# Nanobody changes at the RsfS surface

The binder covers a patch of strands on the ribosomal silencing factor RsfS from Nitrospirota, together with neighbouring loops and a helical stretch. This surface mixes aromatic and aliphatic side chains with charged ones.

Target sequence: MSVSESKAKALAVASAILDKKATDVLILHIAKLTSVADYLVIGSGDSERQARAMADHVGDVLTAQGHRPLSTEGASSAKWVVMDFGDVIVHIFQKDIREHYALERLWGDAGQIRLPEERAVKAAPPTRTATRPARTRKRV

Starting nanobody: QVQLQESGGGLVQAGGSLRLSCAASGSISDMEADTWYRQAPGKQREWVATMIYSRLKFYASSVEGRFTLSRDNAKNTVYLQMNSLKPEDTAVYYCNLKQDLGEYWGQGTQVTVSS

All structures and outcomes here come from computation, and none is a measurement. Numbering runs sequentially along each chain, without an antibody scheme. Every change is in the nanobody, and each mutant is built on and compared with the reference, the best design so far.

## p.Ile52Val

Upon p.Ile52Val, the complex is predicted to form far less readily. Ile52 in CDR2 rests against target Trp80 and Val82, whereas the mutant cannot be placed reliably. Valine is one carbon shorter, which may loosen the packing in this particular design.

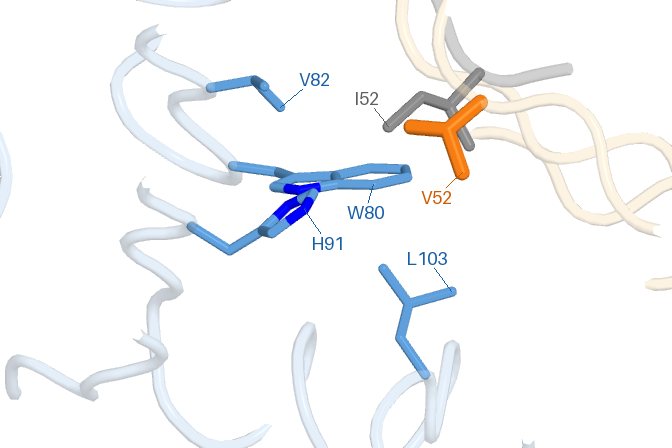
p.Ile52Val near target Trp80 and Val82, with the old side chain gray, the new one orange and target residues blue. Throughout, dashed lines are the polar contacts of just the one model drawn; some don't hold up in repeat predictions, and the text doesn't count them.

## p.Arg55Asn/p.Leu101Asp

The pair p.Arg55Asn/p.Leu101Asp appears detrimental to predicted binding. Arg55 in CDR2 forms salt bridges with target Glu73 and Asp84 and a hydrogen bond with Ser71, while Leu101 in CDR3 touches target His100. The mutant sits differently, with Asn55 against target Leu11 and Asp101 lacking a steady partner. The reference stays.

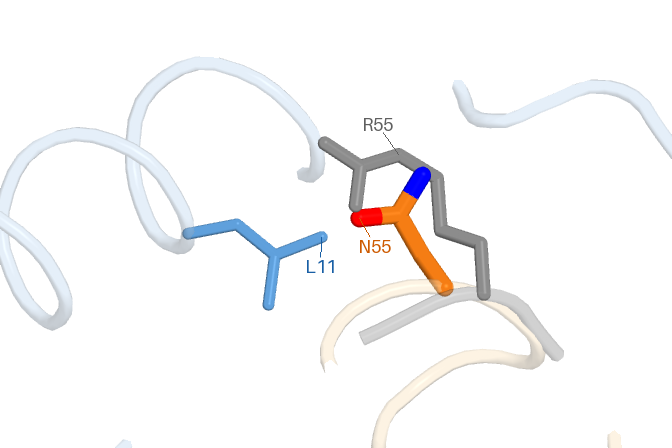
p.Arg55Asn near target Leu11, with the old binder overlaid on the new pose.

## p.Arg55Ser/p.Asp100Glu

The binder carrying p.Arg55Ser/p.Asp100Glu falls far behind the reference in predicted binding. Serine lacks the arginine's reach and charge, and glutamate lengthens a CDR3 residue whose backbone bonds to target His100 and Tyr101. No dependable pose emerges to separate these effects.

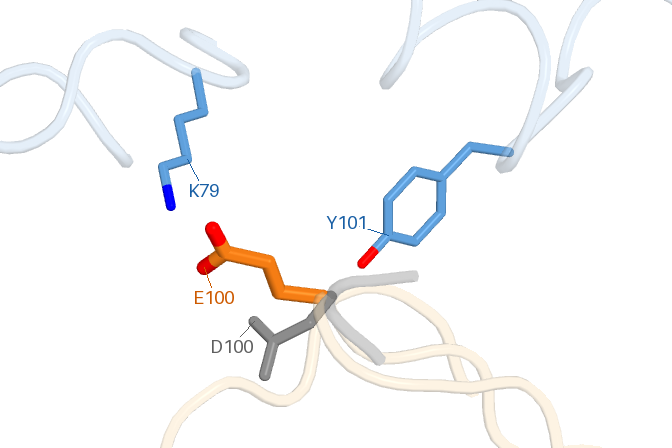
p.Asp100Glu near target Lys79 and Tyr101, overlaid on the reference pose.

## p.Glu32Ile/p.Asp100Glu

After p.Glu32Ile/p.Asp100Glu, the predicted affinity is lower. CDR1 position 32 only grazes the target with either side chain. Glu100 gains a salt bridge to target Lys79 but loses the backbone bond to His100. The pose shifts, and binder Ile52 and Leu56 leave target Val82, losses that may outweigh the new charge pair.

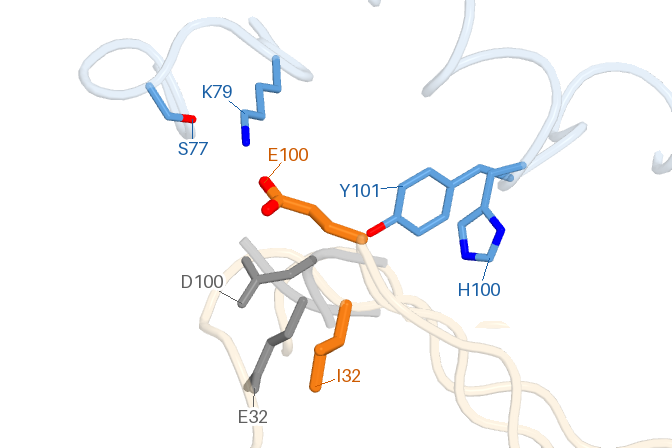
p.Glu32Ile/p.Asp100Glu near target Lys79, His100 and Tyr101.

## p.Leu56Asn

Binding after p.Leu56Asn is modelled as weaker. Leu56 in CDR2 lies against target Val82 and Asp84. Asparagine trades that packing for a hydrogen bond to Asp84, and binder Arg55 loses its salt bridge to the same residue. The polar bond seems a poor replacement for nonpolar cover.

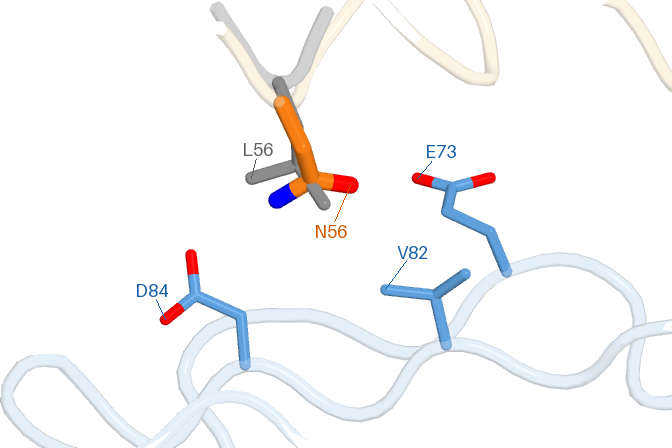
p.Leu56Asn near target Glu73, Val82 and Asp84.

## p.Ala33Glu/p.Phe58Leu

For p.Ala33Glu/p.Phe58Leu, the prediction is a large decrease in binding. Ala33 in CDR1 meets target Tyr101, and Phe58 in CDR2 nestles among target Val36, Ile89 and Trp107. The mutant has no trustworthy placement. Either a charge beside the tyrosine or the loss of the phenyl ring could be responsible.

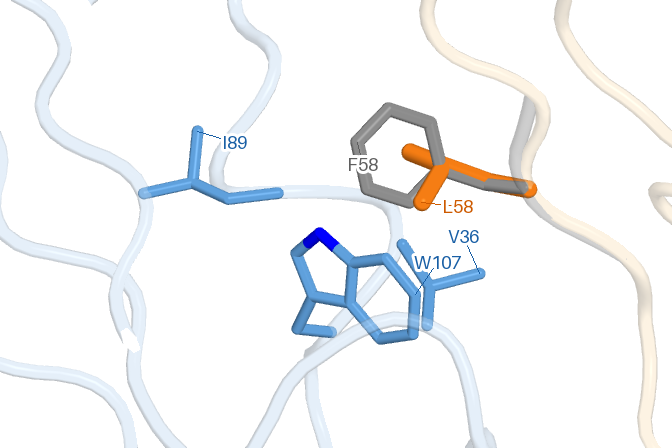
p.Phe58Leu near target Val36, Ile89 and Trp107, overlaid on the reference pose.

## p.Tyr53Asn/p.Phe58Gly

Upon p.Tyr53Asn/p.Phe58Gly, the modelled complex forms far less readily. Tyr53 in CDR2 covers target Glu73, Gly74, Trp80 and Val82 and hydrogen-bonds to the Trp80 backbone. Removing this ring along with that of Phe58 strips away much packing surface, which may be why the pose becomes uncertain.

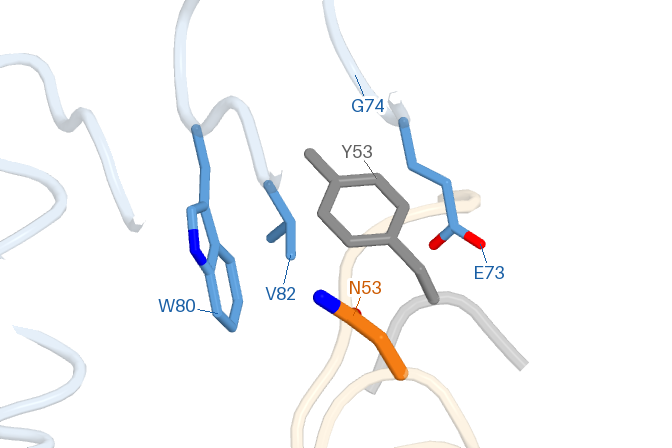
p.Tyr53Asn near target Glu73, Gly74, Trp80 and Val82.

## p.Glu32Tyr/p.Arg55Glu

The pair p.Glu32Tyr/p.Arg55Glu appears highly detrimental to computed binding. Tyrosine adds bulk at a marginal contact, while glutamate puts a negative charge where arginine paired with target Glu73 and Asp84. Repulsion is plausible, though without a reliable pose it remains an inference.

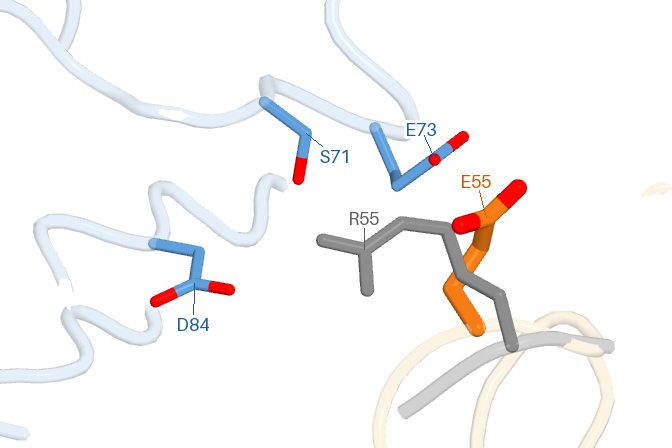
p.Arg55Glu near target Ser71, Glu73 and Asp84, overlaid on the reference pose.

## p.Tyr53Arg/p.Lys57Tyr

The binder with p.Tyr53Arg/p.Lys57Tyr is predicted to underperform the reference by a wide margin, and its placement is unresolved. Lys57 in CDR2 only brushes target Val36. Replacing the well-packed Tyr53 ring with a flexible, charged chain is therefore the likelier cause, though it is not isolated.

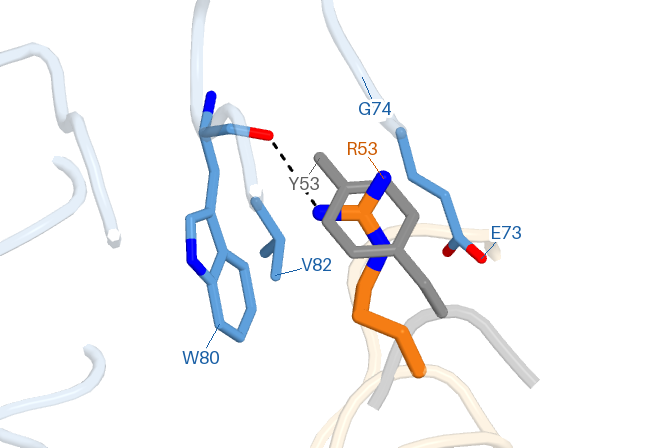
p.Tyr53Arg near target Glu73, Gly74, Trp80 and Val82.

## p.Leu101Phe

After p.Leu101Phe, the expected affinity is much lower. Leu101 leans on target His100 in the helical stretch, and the mutant yields no convincing pose. A rigid ring may fit poorly here, but that modest contact does not explain so large a drop.

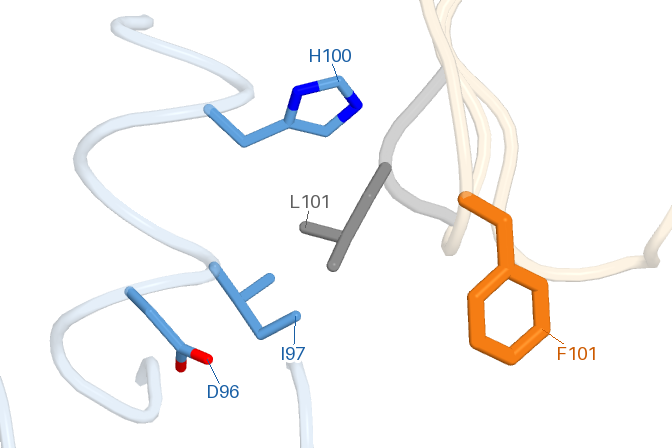
p.Leu101Phe near target Asp96, Ile97 and His100.

## p.Arg55Trp/p.Leu56Tyr

Binding after p.Arg55Trp/p.Leu56Tyr is predicted to be far weaker. Adjacent large rings replace the residues that meet target Ser71, Glu73, Val82 and Asp84, and no clear pose results. They may crowd this strand surface, but neither can be blamed alone.

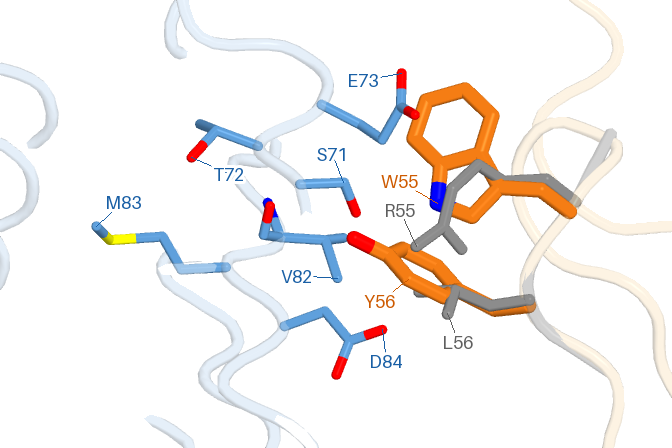
p.Arg55Trp/p.Leu56Tyr near target Ser71, Glu73, Val82 and Asp84, overlaid on the reference pose.

## p.Phe58Ile/p.Lys98Tyr

For p.Phe58Ile/p.Lys98Tyr, computed binding decreases sharply. Lys98 in CDR3 lies along target His100 and Tyr101 and hydrogen-bonds to their backbone, a role tyrosine is unlikely to copy. Position 58 also loses its ring. The mutant cannot be positioned with confidence, and the starting design remains the reference.

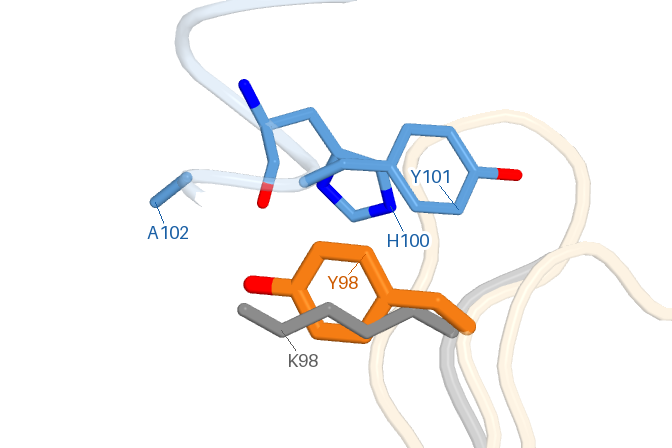
p.Lys98Tyr near target His100, Tyr101 and Ala102, overlaid on the reference pose.

## p.Ala33Met/p.Lys57Arg

Upon p.Ala33Met/p.Lys57Arg, the complex is predicted to form more readily, and this mutant becomes the reference. Alanine reaches only target Tyr101, whereas the long, nonpolar methionine also reaches Trp80 and Leu106. Arg57, like lysine, just skims target Val36, so the added packing is the likelier contributor, though it is not tested alone.

Elsewhere, binder Ser54 gains hydrogen bonds to target Glu73, Ile52 leaves target Val82, and Arg55 loses its salt bridges. Those bridges are evidently dispensable in this model.

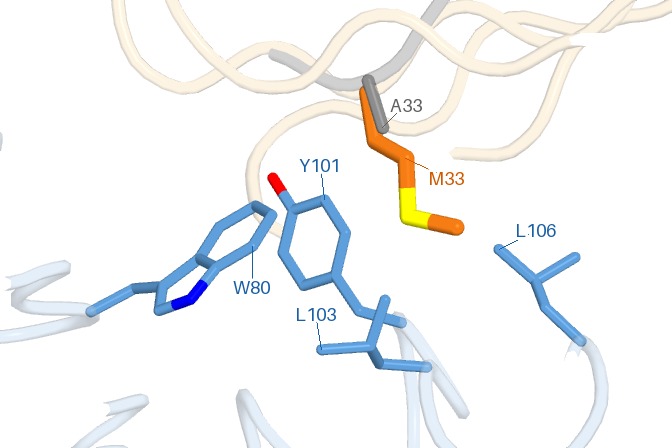
p.Ala33Met near target Trp80, Tyr101, Leu103 and Leu106.

## p.Phe58Tyr

The change p.Phe58Tyr appears beneficial to predicted binding and is carried forward. The ring keeps target Val36, Ile89 and Trp107 and, as the pose shifts, adds Leu40 and Leu103. Tyrosine also hydrogen-bonds to target His91. Its hydroxyl seems to find a polar partner in a mostly hydrophobic pocket without sacrificing aromatic packing.

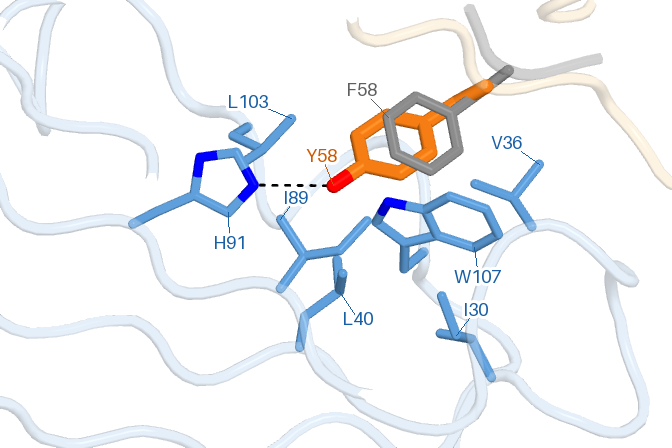
p.Phe58Tyr near target Val36, Leu40, Ile89, His91, Leu103 and Trp107.

## p.Ile52Val/p.Asp100Leu

The binder carrying p.Ile52Val/p.Asp100Leu roughly matches the reference in modelled binding and is not retained. Val52 touches target Trp80 as isoleucine does. Leu100 rests on target Lys79 and keeps the backbone bond to Tyr101, but binder residues 100 and 102 lose theirs to target His100, and Met31 leaves Trp80. Valine's earlier cost thus seems to depend on context, perhaps because Ile52 no longer reaches target Val82 anyway.

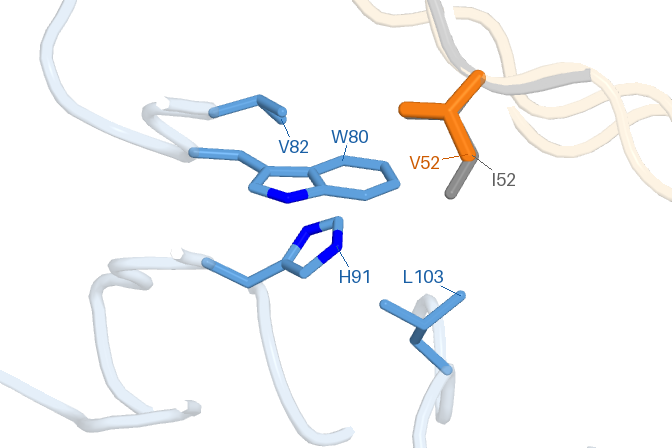
p.Ile52Val near target Trp80, Val82, His91 and Leu103.

## p.Met31Pro/p.Arg55Trp

After p.Met31Pro/p.Arg55Trp, the predicted affinity is higher, making this the new reference. Pro31 preserves methionine's contacts with target Lys79, Trp80 and Tyr101, and may stiffen CDR1. Trp55 keeps target Ser71 and Glu73, hydrogen-bonds to the latter, and extends to Asp84 and Arg139.

Binder Asp100 gains a salt bridge to target Lys79, while Ser54 loses its bonds to Glu73 and Tyr53 its packing against Trp80. Neither change earns sole credit, but tryptophan can be accommodated at 55 in this background, which retains Leu56.

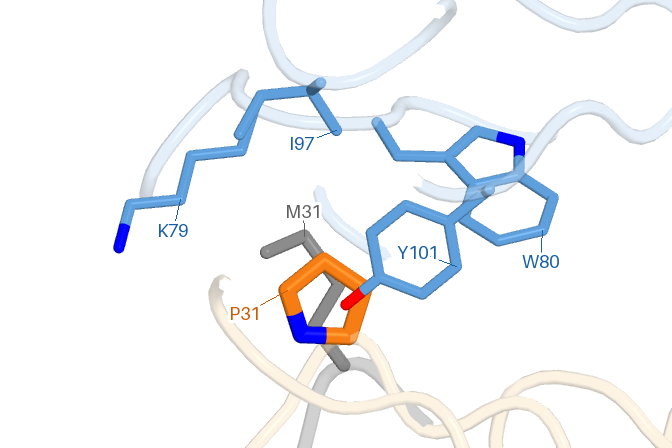
p.Met31Pro near target Lys79, Trp80, Ile97 and Tyr101.

## p.Leu101Asp

Binding after p.Leu101Asp is computed to be about the same, so the reference stays. Leu101 now only grazes target His100. Aspartate makes no lasting contact, and binder Gly102 loses its backbone bond to His100. This tolerance hints that p.Arg55Asn drove the earlier paired loss, although the backgrounds differ.

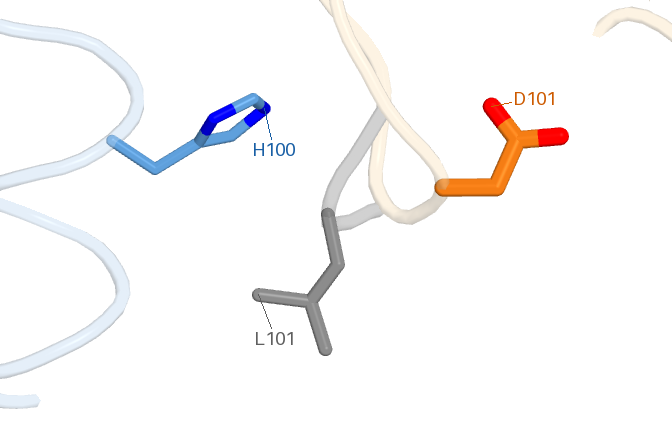
p.Leu101Asp near target His100.

## p.Leu101Gln

For p.Leu101Gln, predicted binding is essentially unchanged, and the change is not kept. Glutamine gives up leucine's faint contact with target His100 and finds no regular partner, suggesting that this side chain contributes little here.

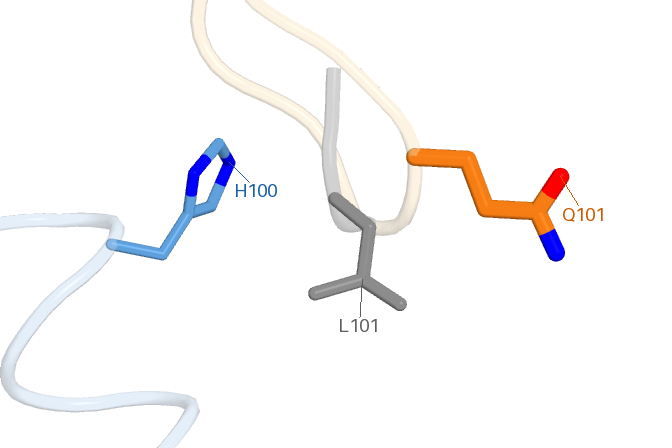
p.Leu101Gln near target His100.

## The resulting design

The best design overall carries p.Met31Pro/p.Ala33Met/p.Arg55Trp/p.Lys57Arg/p.Phe58Tyr. It is predicted to bind far better than the starting nanobody, with a confidently modelled interface.

Final nanobody: QVQLQESGGGLVQAGGSLRLSCAASGSISDPEMDTWYRQAPGKQREWVATMIYSWLRYYASSVEGRFTLSRDNAKNTVYLQMNSLKPEDTAVYYCNLKQDLGEYWGQGTQVTVSS

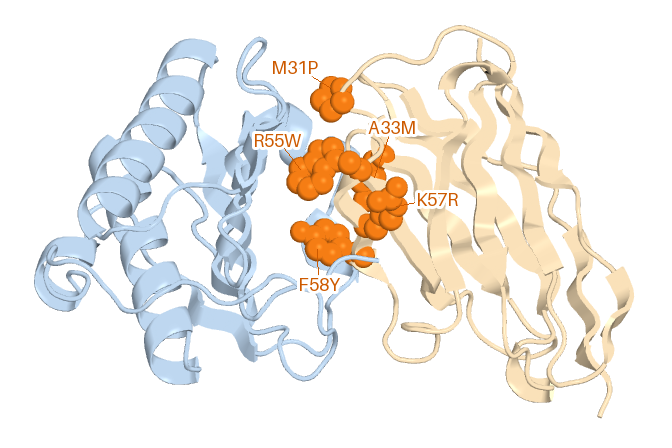
The whole final complex, with the target pale blue, the binder pale orange and side chains differing from the start as orange spheres.

## What RsfS wants from a binder

The predictions favor nonpolar packing supported by hydrogen bonds. Binder position 58 suits tyrosine, which fills the target's Val36, Leu40, Ile89 and Trp107 pocket and bonds to His91. Methionine at 33 and proline at 31 fit against target Trp80 and Tyr101. Along the strands, the favored binder residues are aliphatic at 52 and 56, tyrosine at 53, and tryptophan at 55 over target Glu73 and Asp84.

Binder Lys98 and the CDR3 backbone hold target His100 and Tyr101, while binder Asp100 pairs with target Lys79. Framework Trp47 meets target Leu106 and Trp107, and framework Glu64 bonds to target Thr34 and Ser35, though neither position is varied.

The predictions disfavor asparagine at 56 and phenylalanine at 101, where aspartate and glutamine are tolerated. With less certainty, since these changes come in pairs, they advise against removing the rings at 53 or 58, acidic residues at 33 or 55, small polar residues at 55, tyrosine at 98, and large rings at both 55 and 56.